# Tuning a minibinder against GDP-mannose pyrophosphatase

The target is a bacterial GDP-mannose pyrophosphatase, an enzyme that hydrolyses a nucleotide sugar. The site is a mostly helical patch with a short stretch of strand alongside, and a 78-residue minibinder faces it with helices 1 and 3.

Target sequence: MIRNIYNGRVVTLNIETVQLPNGVTVDLETIRHPGAAAVVPVKDDGTVVLIRQFRHAAGGFIYEIPAGKLNPGEDPLHCASRELEEEVGYRAASFVLLTSIFTAPGFADEVIHIYQATGLTKGRQQLDRDEVLEVVEMPLAEAVRKIAEGTIRDAKTIVGVQAAYLRGIAR

Starting binder: SAKLRADVELAIFASKQELAQVAGQGPSDEEKPIMDRMRKLIADYQALGGKATDADGRAFLAEIRKLLKELFDVIAAN

Every structure and binding change here comes from a computer prediction, and none is measured. Each mutant is compared with the parent, the best design up to that point. Residues numbered 99 and above belong to the target, and the others mentioned belong to the binder.

## A11->V

Does A11->V enhance binding to the target?

Prediction: Yes, greatly. On helix 1, the small alanine only grazes target Y165, L166 and I169, whereas valine packs against Y165 and I169. Its extra methyl groups probably fill space on this hydrophobic surface. The mutant becomes the parent.

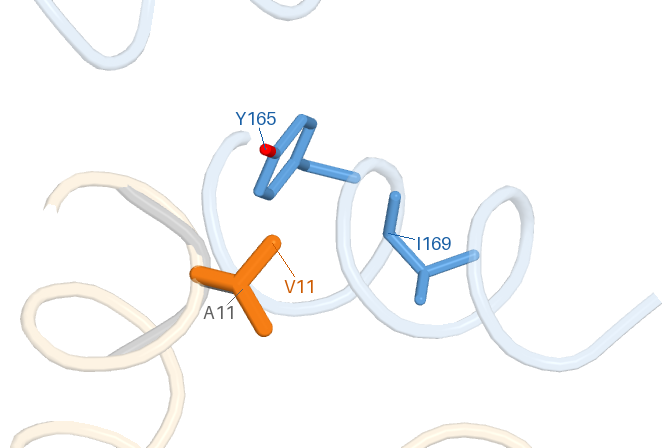
A11->V beside target Y165 and I169, with the old side chain gray, the new one orange and target residues blue. Only one of the repeated predictions is pictured each time, with dashes for its possible hydrogen bonds; only those that persist from model to model count as bonds in the text.

## L68->A

Does L68->A favour binding or disfavour it?

Prediction: It strongly disfavours it. Leucine reaches from helix 3 to target L166 and I169. Alanine keeps only L166, and binder A14 loses its own contact with that residue, suggesting that the leucine also supports neighbouring packing. L68 stays.

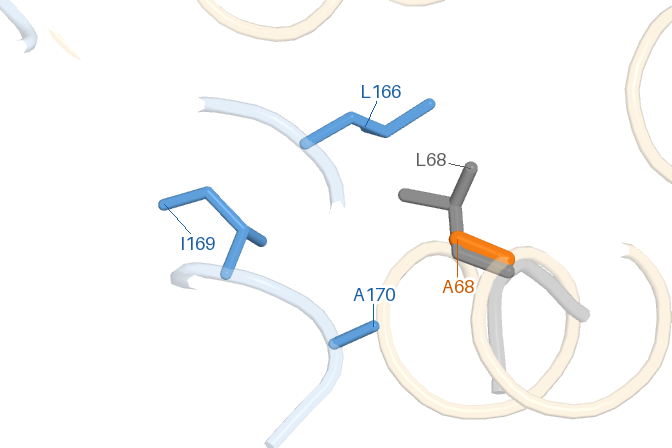
L68->A with target L166, I169 and A170.

## F13->Y

Does the F13->Y mutant bind more tightly or more loosely than the parent?

Prediction: Neither; it binds about as well. Phenylalanine on helix 1 lies against target V144, I147 and A148. Tyrosine retains only A148, and binder R65 loses a hydrogen bond to the backbone of target R171. The contacts do not explain why this costs so little. The parent keeps F13.

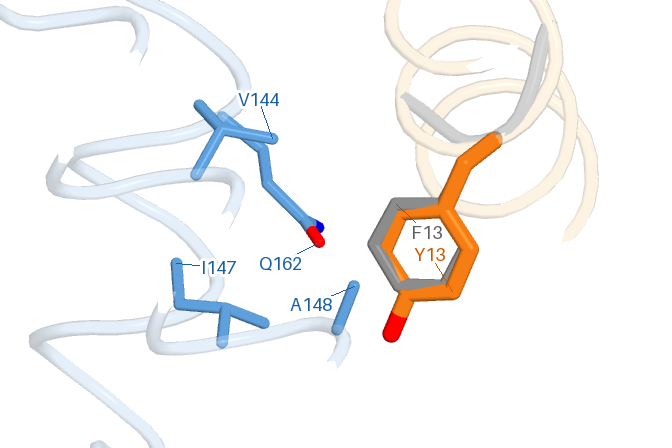
F13->Y with target V144, I147, A148 and Q162.

## Q17->N

Is binding enhanced by Q17->N?

Prediction: Yes, it is enhanced. Glutamine on helix 1 rests against target Q162. Asparagine keeps that contact and adds a hydrogen bond, probably because the shorter side chain positions its amide better. N17 is carried forward.

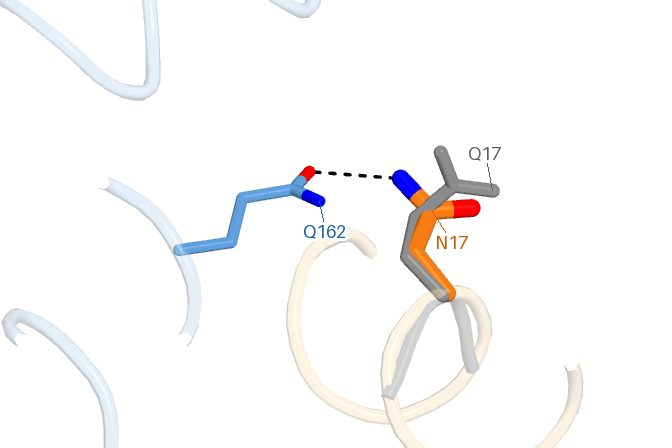
Q17->N with target Q162.

## F72->N

Does F72->N help binding or hinder it?

Prediction: It hinders it severely. The ring on helix 3 covers target L166, R167 and A170, while asparagine merely brushes the last two. A small polar group seems a poor substitute for that broad nonpolar surface, and F72 stays.

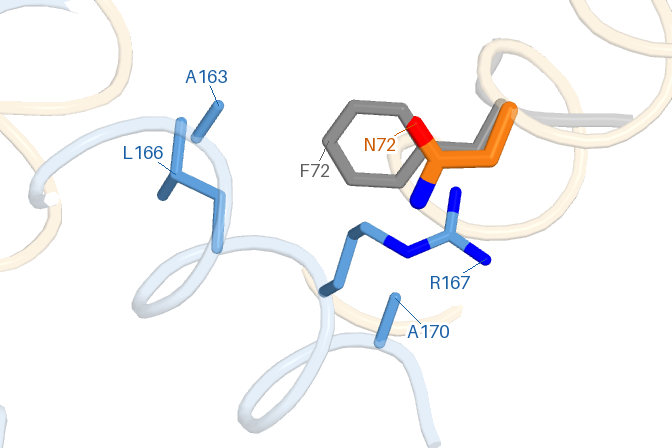
F72->N with target A163, L166, R167 and A170.

## L10->V

Is binding tighter or looser with L10->V?

Prediction: Much looser. Leucine on helix 1 nestles among target A141, V144, R145 and Y165. Valine is also hydrophobic, but it is shorter and loses A141, so reach and shape appear to matter here. L10 is retained.

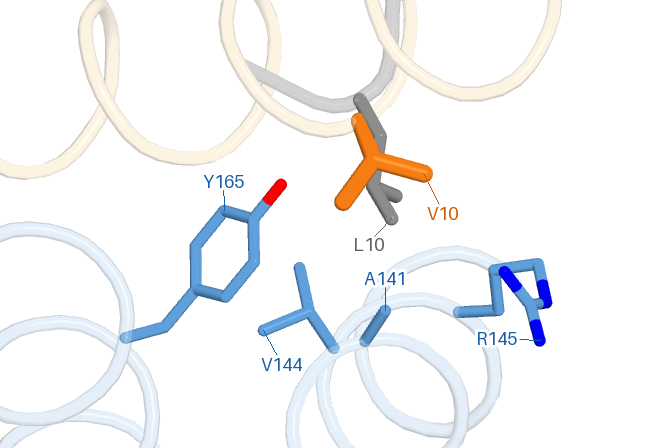
L10->V with target A141, V144, R145 and Y165.

## L10->W

Does L10->W enhance binding?

Prediction: No, it sharply diminishes it. The mutant cannot be placed reliably on the target, so its contacts are unknown. Tryptophan may simply be too large for the space leucine occupies between target A141, V144, R145 and Y165. The parent stands.

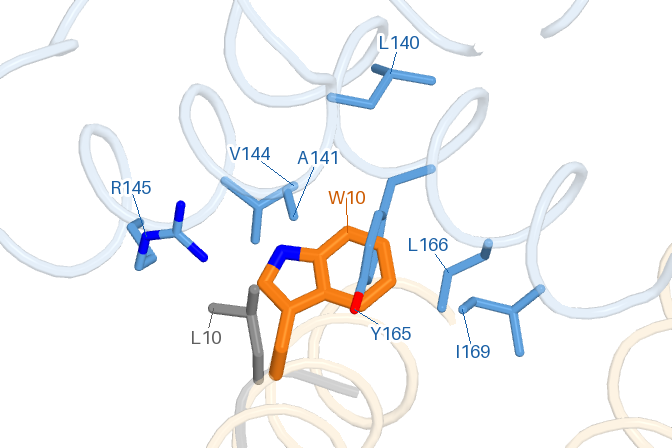
L10->W laid onto the parent's pose, with target residues including A141, V144, R145 and Y165.

## Q21->F

Is Q21->F favourable or unfavourable for binding?

Prediction: Favourable. Glutamine on helix 1 only skims target T99 and V159, whereas phenylalanine settles on the strand residues T99 and I101. Binder Q25 loses its hydrogen bond to T99, but the new packing apparently outweighs that. F21 joins the parent.

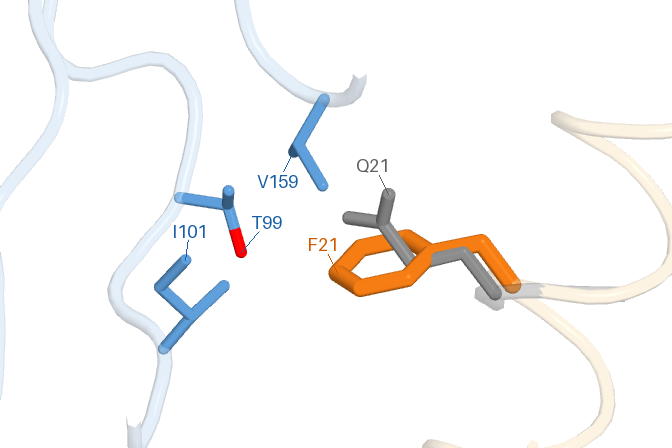
Q21->F with target T99, I101 and V159.

## L10->M

Does the L10->M mutant hold the target more tightly or more loosely?

Prediction: More loosely. Like valine, methionine keeps target V144, R145 and Y165 but misses A141. Since it has ample length, leucine's branched tip may be what suits this spot. L10 stays.

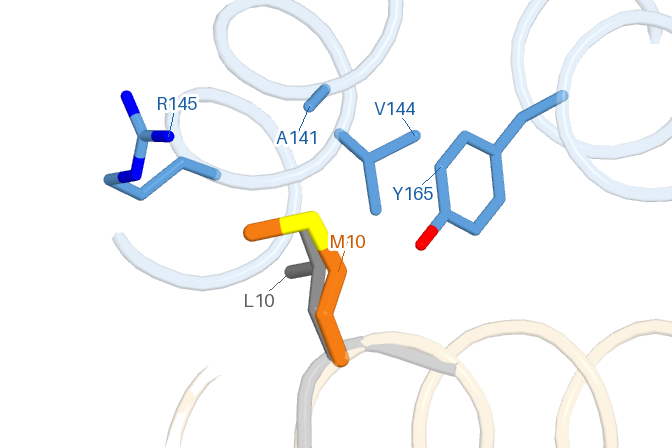
L10->M with target A141, V144, R145 and Y165.

## F13->Y alongside N17 and F21

Is binding enhanced by F13->Y now that the parent carries N17 and F21?

Prediction: No, it is essentially unaltered. Tyrosine keeps target V144 and A148 but loses I147, while binder R65 gains a hydrogen bond to the backbone of target I169. The added hydroxyl again seems tolerated without helping, and F13 remains.

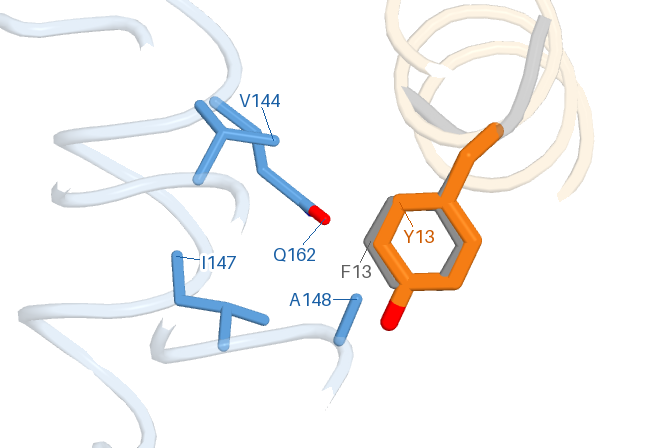
F13->Y with target V144, I147, A148 and Q162.

## F13->W

Does F13->W favour binding or disfavour it?

Prediction: It disfavours it. Tryptophan meets target V144, I147 and A148 just as phenylalanine does, so the contacts offer no explanation. The larger ring may fit less comfortably. The mutation is dropped.

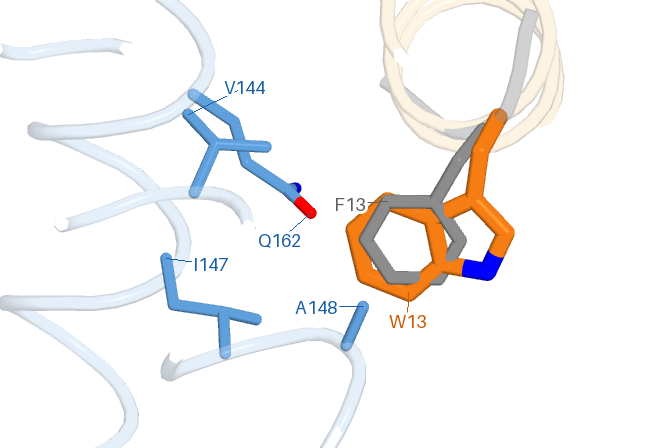
F13->W with target V144, I147, A148 and Q162.

## E18->F

Does E18->F tighten or loosen binding?

Prediction: Neither, it seems. Glutamate on helix 1 leans on target L166, and phenylalanine extends that contact to A163. Binder R65 gains a hydrogen bond to the backbone of target I169, but binder F72 loses target A170. These changes may cancel out, and E18 stays.

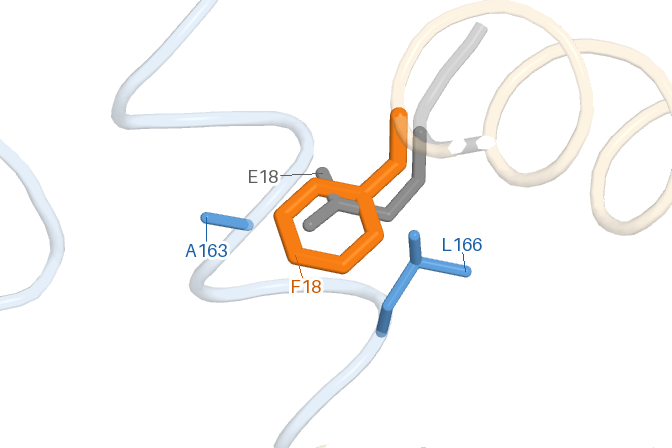
E18->F with target A163 and L166.

## V11->F

Is binding enhanced by V11->F?

Prediction: No, it is greatly diminished. Valine fits against target Y165 and I169, but the phenylalanine mutant has no dependable bound arrangement to inspect. With alanine also well behind valine, the position probably calls for modest bulk. V11 is kept.

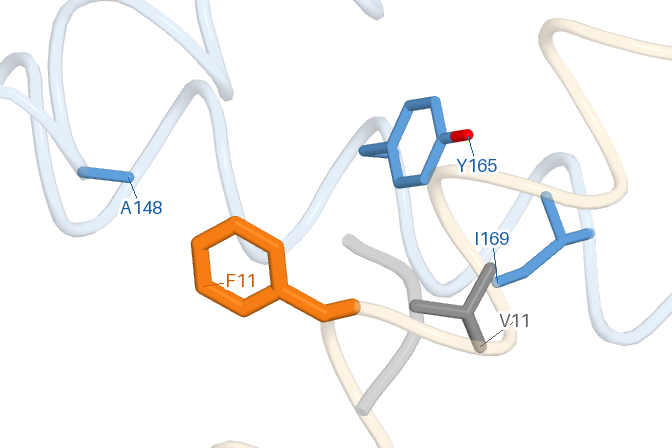
V11->F with target A148, Y165 and I169.

## F72->D

Does F72->D work for binding or against it?

Prediction: Against it. Aspartate gives up the ring's packing on target L166, R167 and A170, making only glancing contact with the last two and no salt bridge. Binder R65 gains a hydrogen bond to the backbone of target I169, but as with asparagine, the lost packing probably dominates. F72 remains.

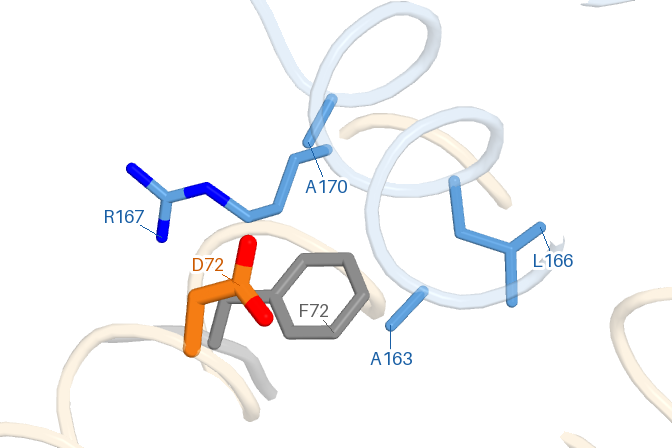
F72->D with target A163, L166, R167 and A170.

## F21->L

Does the F21->L mutant bind more tightly or more loosely than the parent?

Prediction: Neither; the two are about level. Leucine loses the ring's packing on target T99 and I101 and just grazes T99 and V159. Hydrogen bonds form from binder Q25 to target T99 and from binder R65 to the backbone of target I169, which may compensate. The parent keeps F21.

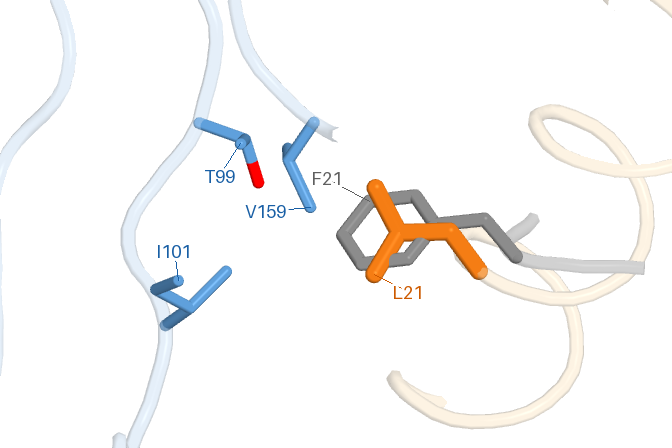
F21->L with target T99, I101 and V159.

## A76->D

Does A76->D enhance binding?

Prediction: Yes, it does. Alanine, near the end of helix 3, has no consistent contact with the target. Aspartate forms a salt bridge with target R167, and this charge pair seems to outweigh the loss of binder F72's contact with target A170. D76 is carried forward.

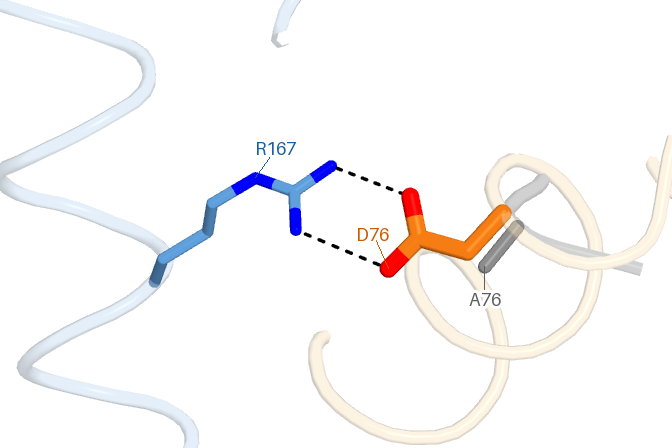
A76->D with target R167.

## L10->H

Does L10->H favour binding or disfavour it?

Prediction: It strongly disfavours it. Histidine hardly engages target A141, V144, R145 and Y165, all of which leucine packs against. A flat, polar ring is probably wrong for this spot in both shape and chemistry. L10 stays.

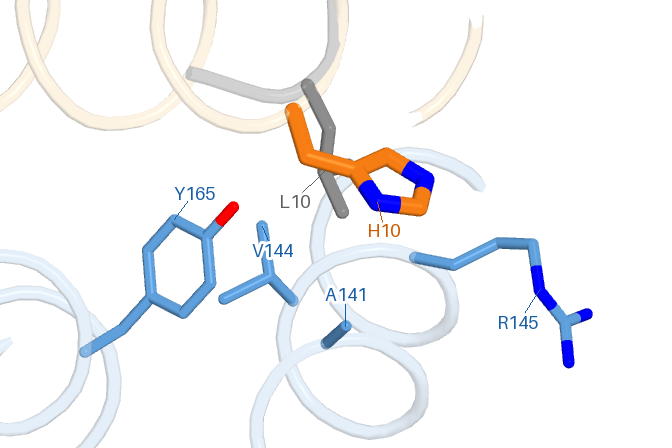
L10->H with target A141, V144, R145 and Y165.

## The resulting design

The best design is A11->V/Q17->N/Q21->F/A76->D. It is predicted to bind far better than the start, and its interface is modelled with confidence.

Final binder: SAKLRADVELVIFASKNELAFVAGQGPSDEEKPIMDRMRKLIADYQALGGKATDADGRAFLAEIRKLLKELFDVIDAN

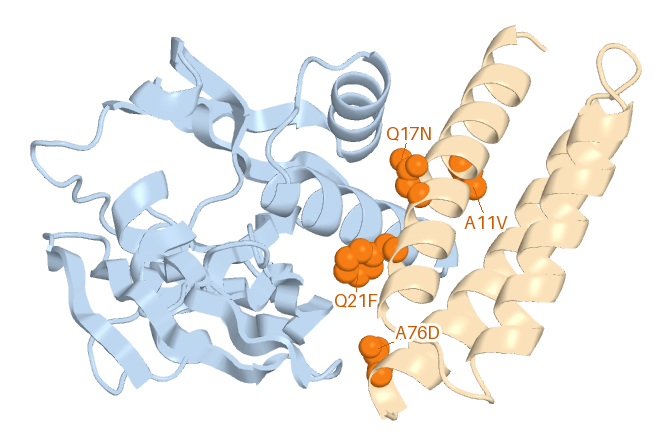
The final complex, with the target pale blue, the binder pale orange and the side chains that differ from the start as orange spheres.

## What this target wants from a binder

The predictions favour closely fitted hydrophobic side chains on the target's helices. On binder helix 1, position 10 prefers leucine to every replacement tried, and position 11 prefers valine against target Y165 and I169. Position 13 accepts phenylalanine or tyrosine. On helix 3, L68 and F72 supply the nonpolar bulk around target L166.

Around this core, the predictions reward an asparagine at 17 that hydrogen-bonds to target Q162 and an aspartate at 76 that pairs with target R167. Position 21, beside the target strand, suits phenylalanine, with leucine about as good. A phenylalanine at 18 brings no clear gain.

The changes to avoid are oversized rings (tryptophan at 10 or 13, phenylalanine at 11), alanine at 11 or 68, and polar residues at 10 or 72. An acidic partner for target R167 is expected to help at 76, where it adds a contact, but to hurt at 72, where it replaces a well-packed ring.